# Fitting a minibinder to a Pseudomonadota acyltransferase

How can a small protein cover a surface that mixes oily side chains, exposed backbone and charged arginines? This site on an acyltransferase family protein from Pseudomonadota offers all three. Burying nonpolar surface is favorable, but polar groups stripped of water need new partners. All structures and binding effects here come from computation, not experiment.

The target sequence: MSLIDISADFFDASALTFESPPARQPVSNASDSGLRAGLRMSWRISRLAVHLADGCARVALIYPLVSARTQRKIKAQWSRRLLRVLGVELQAGGPLPRPGQLLVSNHISWVDVFVINAISPLGFVCKDEIRSWPVLGWLVARNETVFIRRTSRNSAAEVRNTLVSALSCGRSVMVFPEGTTTDGRSVLPFRAAMFQAAIDAGRAVKPVRLSYLDMHGELSEAALYIGDTTFWQSVCRLARAPRTVARVELLPSLPTHGHTRQHLARTTHATVSGLEAPATDHAPAEPAN

The starting binder, 63 residues long: MDFFDFYDFDEDDIDWDDEDYLKELDRYFRSVLSNGGDSMVRSRSFRYYYRIYIKMYRRYKRR

The two are predicted to dock like this:
């Protein structure tokens, strides 16, 4: 069954067609036995359970006794340990963000949040519905989360105003303008709406490129959290992999003065994708076959 | 449930005549299809962006 059977006539394939490569074969010679992988997964999941309990204990017992600065240090340390428990090695480089910047990144996994917090602990945008969950809402609320409320008519403006407030107060906040997770092979075009918040706050935008590599240096399949993959399936796949490298590229900040939100979205998308500026007839394209 | 899913979806933010955005979407969908993105094809986000892509493509072809 074809992956494109949604509509056979939805595009003019003859004018824009590139031949699909031959069906991709999985890497056939895993160097890792099924038993060894299963034991590793079980060990890491056990350590993960202990680490989550430690996180809850820190928020319940330590956060009320310390400053926000110390809470952020605890969050960063906890995030780094989480990555170690899951077999994720962090490789980061580039200029660090300044206070009050809007960070934007491609989005691959729930792990992205902890990867960023391990480097530069900051606020994330989260759905308001999470606030009502018993343990989770409490945890999220204590970690500098920017909550967005969905109303049928004003949700975009409300989110933007909340974000402007946070940025203006010197809080850095990360958003994932793709609007969903992807496999990291290509970056879905960025939606412009949240870039207006950086413009309105008079704050720079900080692009960040995320990628996950396996032990062979290829793009990791184990790190993906896409489509109908459940959270538990993602945890198990990641815990089973012998090693995962999270590569974080902190890219130069972009000023917002004098730029439209569309321009910022397109420029940051090109930077995060590793593409040059668009609109050249020399832009790389797949050869016609 | 996605904790960090960016939920600000506003079709009014889309310039329906933006050929560069259409080209980026076309590149994206071709990449997903050629790289065996079966899980991506099933996602609600894929279907949503696919609808936008189809609308923009049909609009482009009429010009």
């Amino acid at each position: 069954m074809s992956l494109i059977d949604i509509s056979a006539d939805f595009f003019d394939a003859s004018a824009l067609t590139f031949e699909s490569p031959p069906a991709r074969q999985p890497v056939s010679n895993a160097s890792d036995s099924g038993l060894r992988a299963g034991l590793r997964m079980s060990w890491r999941i056990s350590r993960l359970a202990v680490h989550l309990a430690d996180g809850c204990a820190r928020v319940a017992l330590i956060y009320p006794l310390v400053s926000a600065r110390t809470q952020r240090k605890i969050k960063a340390q906890w995030s780094r340990r989480l990555l170690r428990v899951l077999g994720v090695e962090l490789q980061a480089g580039g200029p660090l963000p300044r206070p009050g910047q809007l960070l934007v990144s491609n989005h691959i996994s729930w792990v992205d949040v902890f990867v960023i917090n391990a480097i530069s602990p900051l606020g994330f945008v989260c759905k308001d519905e999470i606030r009502s969950w018993p343990v989770l809402g409490w945890l999220v609320a204590r970690n500098e989360t920017v909550f967005i409320r969905r109303t049928s008519r004003n949700s975009a403006a409300e989110v933007r105003n909340t974000l402007v407030s946070a940025l203006s107060c010197g809080r850095s906040v990360m958003v994932f303008p793709e609007g969903t997770t992807t496999d990291g092979r290509s970056v879905l075009p960025f939606r412009a709406a949240m870039f207006q918040a950086a413009i309105d706050a008079g704050r720079a935008v900080k692009p960040v490129r995320l990628s996950y590599l396996d032990m062979h240096g290829e793009l990791s399949e184990a790190a993906l959290y896409i489509g109908d993959t459940t959270f538990w399936q993602s945890v198990c796949r990641l815990a089973r992999a012998p090693r995962t490298v999270a590569r974080v590229e902190l890219l130069p900040s972009l000023p917002t003065h004098g730029h439209t939100r569309q321009h910022l979205a397109r420029t940051t998308h090109a930077t995060v994708s590793g593409l040059e500026a668009p609109a050249t007839d020399h832009a790389p394209a797949e050869p016609a076959n | 449930m996605d904790f960090f899913d960016f939920y600000d979806f506003d079709e009014d933010d889309i310039d329906w005549d933006d050929e560069d955005y259409l080209k980026e979407l076309d590149r994206y969908f071709r990449s997903v299809l050629s790289n065996g993105g079966d899980s991506m094809v099933r996602s609600r986000s894929f279907r949503y962006y696919y609808r936008i892509y189809i609308k923009m493509y049909r609009r482009y072809k009429r010009r």

Each mutant is compared with the parent sequence, the best design so far. Substituted residues belong to the binder, and the residues they contact belong to the target.

## 1. Phe3 to Leu and Leu33 to Lys

What follows from trading a ring for a branched chain and adding a charge? Phe3 rests on the target's Ile130, while Leu33 has no steady partner.

The mutant is predicted to bind about as well, so the parent stays. Leu3 touches Ile130, Trp133 and Leu136, and Lys33 reaches Leu16, Thr17 and Phe18, but the binder's Met1 leaves Ile130. Extra contacts need not bring a gain.

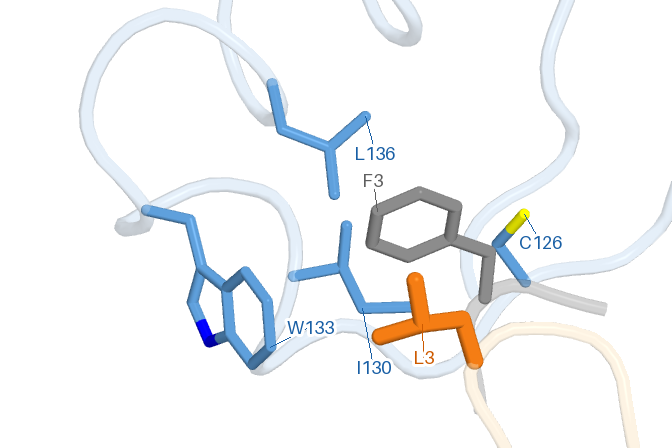
Phe3 to Leu near Ile130, Trp133 and Leu136, with the old side chain gray, the new one orange and target residues blue. Only one of the repeated predictions is pictured each time, with dashes for its possible hydrogen bonds; a bond that most other predictions lack is treated as absent in the text.

## 2. Tyr28 to Ser and Tyr50 to Met

Can two tyrosines give up their rings? Tyr28 lies across the target's Ser186, Val187, Leu188 and Pro189; Tyr50 grazes its Phe10.

The pair is predicted to bind worse and is dropped. No reliable pose emerges. Serine is probably too small to cover that loop, though Met50 may share the blame.

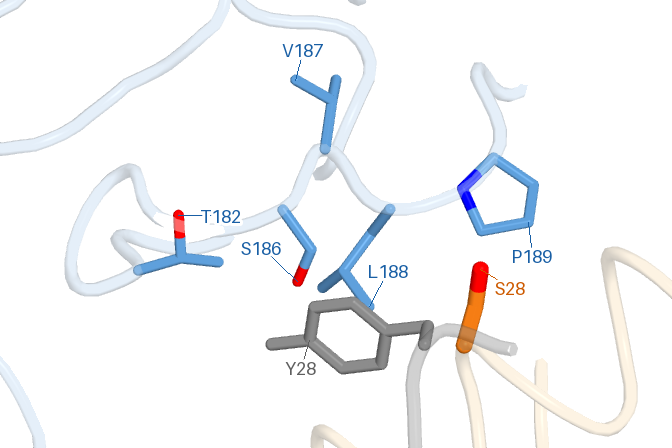
Tyr28 to Ser beside the target's Ser186 to Pro189.

## 3. Tyr28 to His

Would a different ring serve against the same loop, Ser186 to Pro189?

This mutant is less likely to bind, by the model, and the parent keeps Tyr28. The pose is again uncertain. In this parent, a smaller, more polar ring may give too little nonpolar cover.

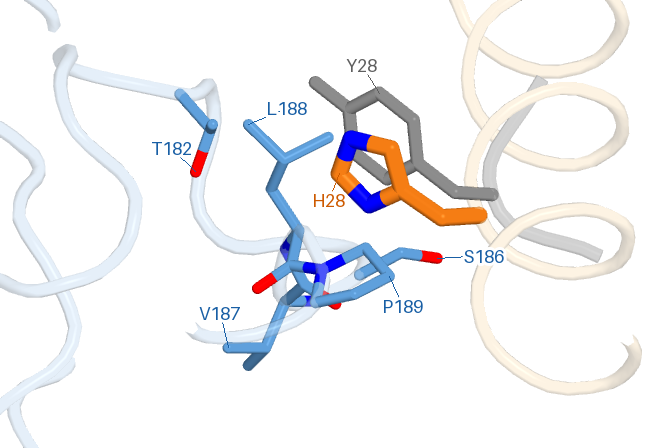
Tyr28 to His, laid onto the parent's pose near the target's Leu188 and Pro189.

## 4. Tyr53 to Leu

Can leucine stand in for Tyr53, which leans on the target's Phe10?

The model predicts worse binding, and Tyr53 stays. With no dependable pose, the cause is unclear; the ring may matter for aromatic packing or for the binder's own fold.

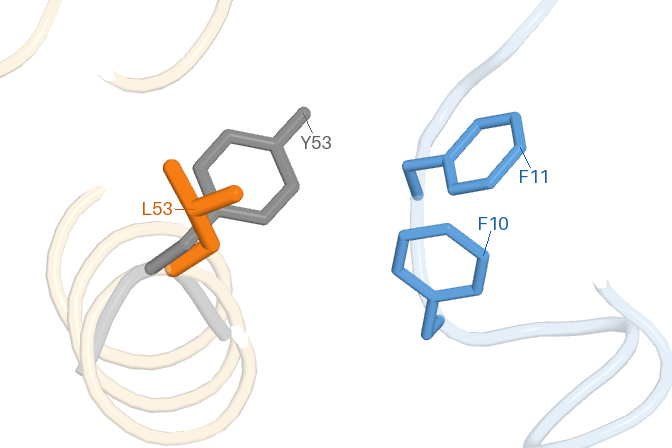
Tyr53 to Leu, laid onto the parent's pose near the target's Phe10 and Phe11.

## 5. Asp38 to Lys

What does reversing a charge do at Asp38, which has no lasting target contact?

Predicted binding hardly moves, and the parent is retained. Lys38 finds no partner either, which probably explains the indifference.

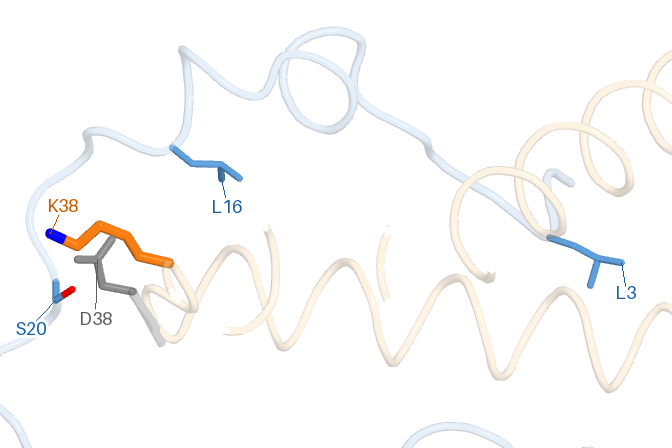
Asp38 to Lys, with the target's Leu3, Leu16 and Ser20.

## 6. Phe6 to Tyr and Asp26 to Arg

How does an added hydroxyl fare alongside a charge reversal? Phe6 only brushes the target's Val175, Phe176 and Gly179, and Asp26 has no steady contact.

The mutant is predicted to bind far better and becomes the parent sequence. Tyr6 packs against Ile148 and Gly179, hydrogen-bonds to the backbone of Phe176, and pairs its own backbone with Gly179. The binder's Tyr7 and Asp10 gain backbone hydrogen bonds with Arg191. The hydroxyl plausibly anchors this segment, but Arg26, although it has no partner, could also contribute.

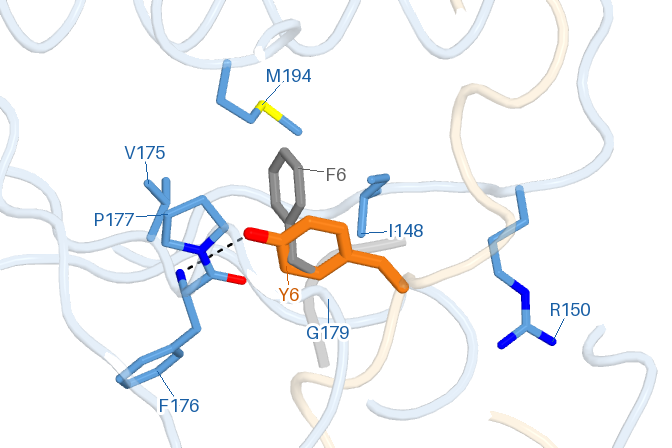
Phe6 to Tyr among the target's Ile148, Phe176 and Gly179.

## 7. Asn35 to Arg and Asp38 to Leu

What happens when one position gains a charge and another loses one? Asn35 skims the target's Arg185, while Asp38 makes no steady contact.

This pair is more likely to bind, by the model, and both substitutions carry forward. Arg35 forms a salt bridge with Asp183, hydrogen-bonds to Ser186 and lies against Arg185 despite their like charges. Leu38 remains unengaged. Arginine's reach is a plausible cause, but the pose also shifts and neither substitution is tested alone.

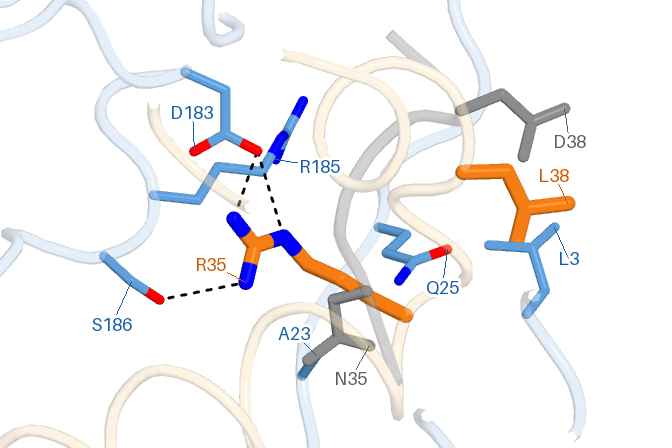
Asn35 to Arg and Asp38 to Leu, with the old binder laid onto the new pose and the target's Asp183, Arg185 and Ser186.

## 8. Asp8 to Phe and Glu19 to Ile

Can two acids be exchanged for hydrophobic residues? Asp8 holds the target's Arg150 through a salt bridge and a backbone hydrogen bond; Glu19 has no regular partner.

Predicted binding is far worse, so both acids stay. Phe8 reaches Ile148, Val159 and Met194, while Ile19 finds nothing. The pose shifts, and the binder's Phe3 loses its backbone pairing with Lys127. The new packing may not repay the lost polar contacts, though Ile19 could also hurt.

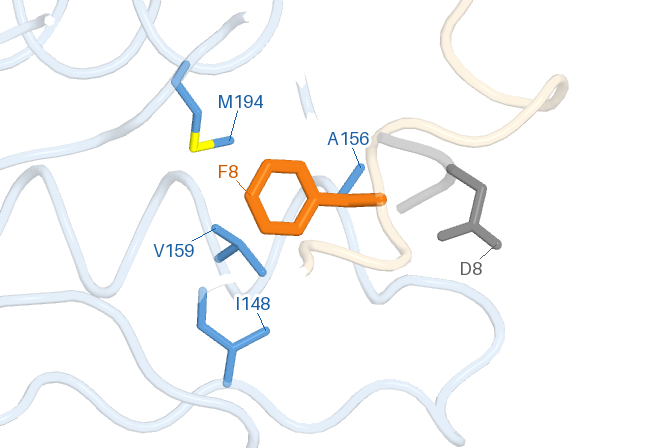
Asp8 to Phe near the target's Ile148, Val159 and Met194, with the old binder laid onto the new pose.

## 9. Tyr28 to Arg

Could a long, charged side chain take over Tyr28's place on Ser186 to Pro189?

The mutant is predicted to bind far worse and is discarded. The model cannot place it with confidence. A flexible cation probably suits Leu188 and Pro189 poorly, especially with the target's Arg185 close in the chain.

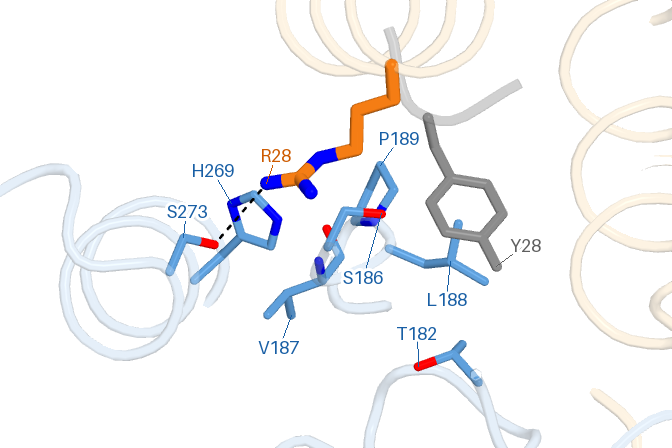
Tyr28 to Arg beside the target's Ser186 to Pro189.

## 10. Asp20 to Glu and Tyr48 to Glu

How do two new glutamates fare? Asp20 forms a salt bridge with the target's Arg266, and Tyr48 lightly touches Arg191.

By the model, this mutant is less likely to bind, and the parent stands. Glu20 still touches Arg266 but loses the bridge, and Glu48 has no partner. In the shifted pose, the binder's Phe4 leaves His107 and Val125. An acid near an arginine evidently need not pair with it, and either substitution could be responsible.

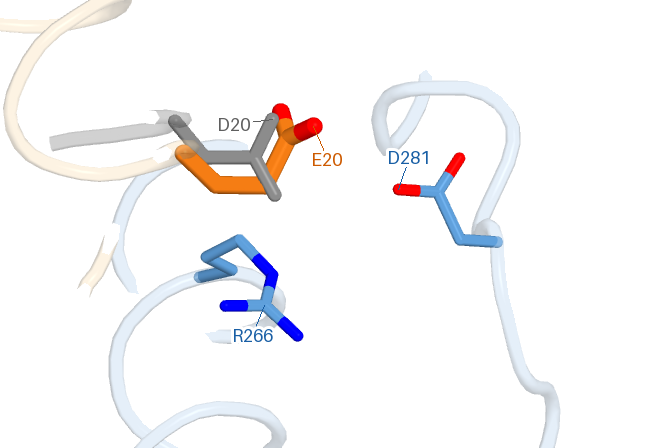
Asp20 to Glu, with the target's Arg266 and Asp281.

## 11. Arg27 to Ala

Does it matter if Arg27, in glancing contact with the target's Leu275, is cut short?

The prediction is essentially unchanged, so Arg27 remains. Ala27 makes no steady contact, and others come and go elsewhere, suggesting that this position carries little of the interface.

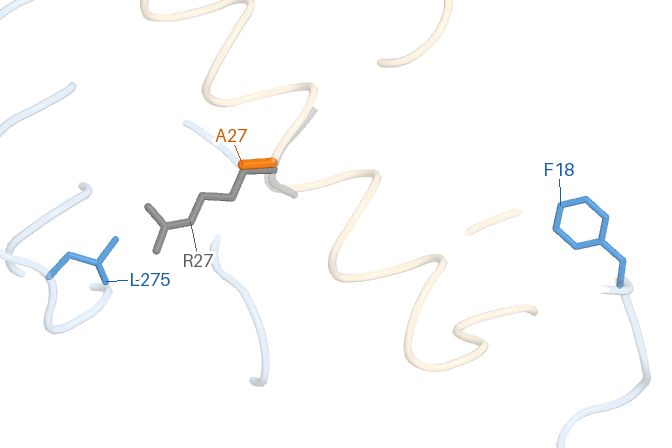
Arg27 to Ala, with the target's Phe18 and Leu275.

## 12. Met1 to Leu and Asp10 to Lys

What comes of a branched first residue and a reversed charge? Met1 touches the target's Trp133; Asp10 forms a salt bridge with Arg191 and rests on Ala193.

The mutant is predicted to bind worse and is set aside. Leu1 adds contacts with Phe231 and Tyr225, but Lys10 has only a backbone hydrogen bond with Arg191, and the pose moves. A positive charge may be unwelcome beside that arginine, although the two effects cannot be separated.

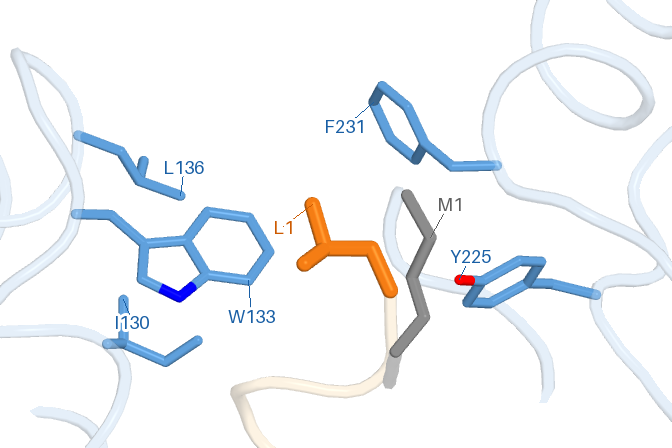
Met1 to Leu near the target's Trp133, Tyr225 and Phe231.

## 13. Asp10 to Phe

What if Asp10, paired with Arg191 and touching Ala193, becomes aromatic?

The model predicts better binding, and this mutant becomes the parent sequence. Phe10 settles against Ala156, Val159, Ala193 and Met194, with a backbone hydrogen bond to Arg191. The binder's Phe9 moves from Ala156 and Met194 toward Lys127 and Arg149. Covering this nonpolar patch appears to be worth more than the salt bridge.

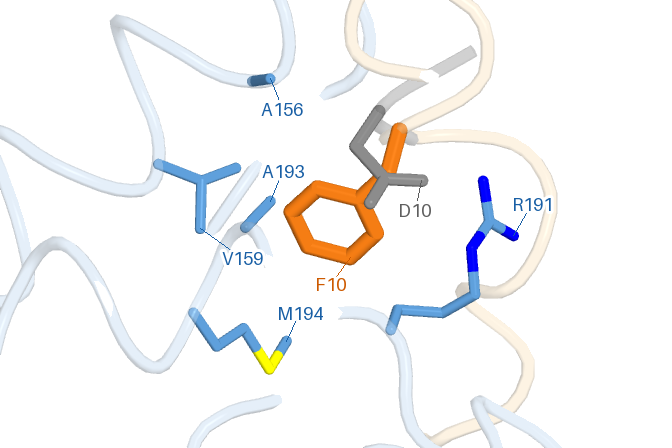
Asp10 to Phe among the target's Ala156, Val159, Arg191, Ala193 and Met194.

## 14. Phe10 to Asp and Tyr28 to Phe

What results from restoring the acid and removing a hydroxyl? Phe10 covers the patch around Val159 and Met194, and Tyr28 spans Ser186 to Pro189.

The pair is less likely to bind, by the model, and neither substitution is kept. Asp10 regains its bridge to Arg191 but covers only Ala193. Phe28 stays on the loop, exchanging Pro189 for Thr182. Undoing the previous gain could explain the drop, leaving the hydroxyl's value open.

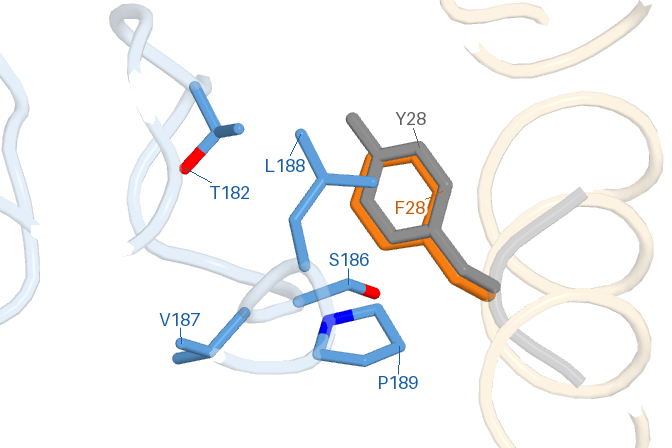
Tyr28 to Phe near the target's Thr182 and Ser186 to Pro189.

## 15. Phe9 to Tyr

Does a hydroxyl matter on Phe9, which lies against the target's Lys127, Ile148, Arg149 and Arg150?

This mutant is predicted to bind much like its parent, which stays. Tyr9 has the same neighbors and forms no new hydrogen bond, so the ring seems to do the work.

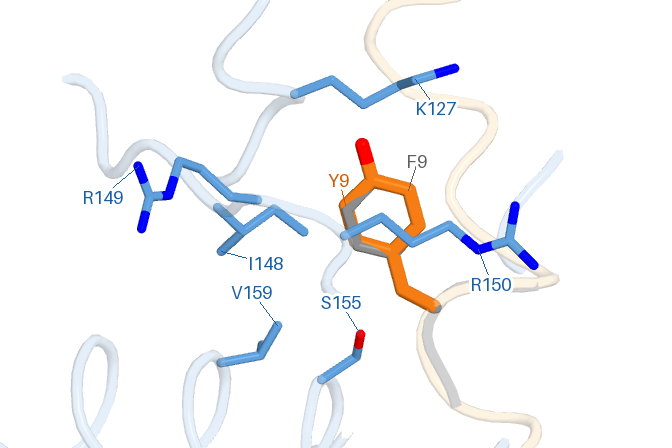
Phe9 to Tyr among the target's Lys127, Ile148, Arg149 and Arg150.

## 16. Asp2 to Asn and Phe9 to Tyr

What if that substitution comes with a neutralized acid? Asp2 hydrogen-bonds to the target's His107 and touches Tyr225, while Phe9 sits by Lys127 and Ile148 to Arg150.

The model finds no clear difference, and the parent is kept. Asn2 loses the hydrogen bond and only grazes Lys127 and Tyr225. Tyr9 keeps its packing and adds a backbone pairing with Ala156. The His107 bond looks dispensable in this combination.

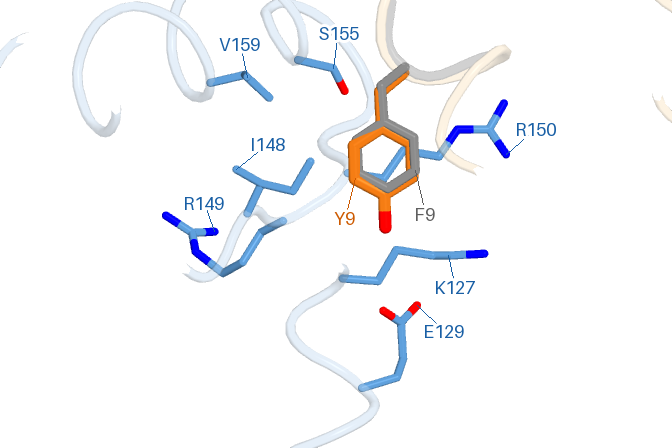
Phe9 to Tyr, with the target's Lys127, Glu129, Ile148 and Arg150.

## 17. Tyr28 to His and Ser39 to Arg

How does histidine fare alongside a new arginine? Tyr28 covers Ser186 to Pro189, and Ser39 just reaches the target's Ile226 and Gly227.

The mutant is about as likely to bind, by the model, so the parent stays. His28 hydrogen-bonds to Ser186 and touches Leu188. Arg39 forms a salt bridge with Glu221, hydrogen-bonds to Thr229 and rests on Ile226, though near the like-charged Arg237. Histidine alone was unfavorable earlier; Arg39 may compensate, or the improved parent may be more forgiving.

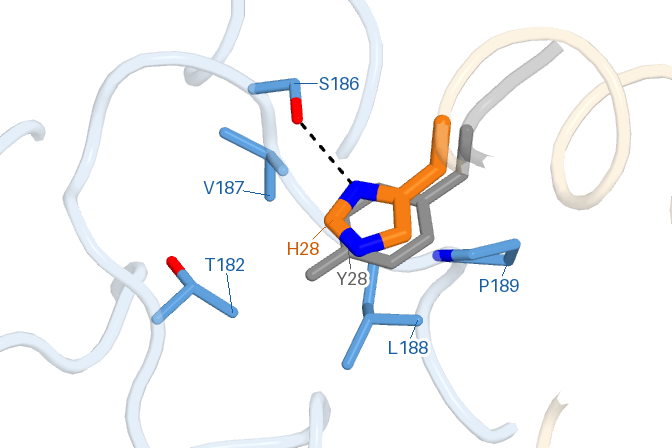
Tyr28 to His beside the target's Ser186 to Pro189.

## What the predictions favor

The best design is mutant 13, carrying Phe6 to Tyr, Asp10 to Phe, Asp26 to Arg, Asn35 to Arg and Asp38 to Leu. It is predicted to bind far better than the starting binder, with a confidently modelled interface.

The final sequence: MDFFDYYDFFEDDIDWDDEDYLKELRRYFRSVLSRGGLSMVRSRSFRYYYRIYIKMYRRYKRR

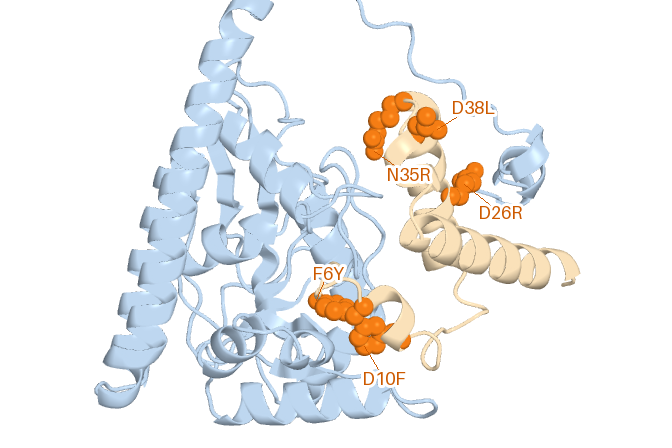
The final complex, with the target pale blue, the binder pale orange and side chains that differ from the start as orange spheres.

The predictions favor aromatic side chains supported by backbone hydrogen bonds. Binder position 10 suits phenylalanine against the target's Val159 and Met194, the only gain traced to a single substitution. Position 6 appears to suit tyrosine, which both packs and bonds to the target's backbone, while position 9 accepts either ring. Phe3 and Phe4 supply further packing, around Trp133 and Phe124 respectively. Tyrosine is the safest choice at 28, over Leu188 and Pro189, and is preferred to leucine at 53.

Charges seem most useful with a well-placed partner: Asp8 with the target's Arg150, and Arg35 with its Asp183, though both conclusions rest on paired substitutions. The predictions argue against arginine at 28 and, less directly, against serine there, lysine at 10, phenylalanine at 8 and lengthening Asp20. They also caution against choosing a design just because it makes more contacts.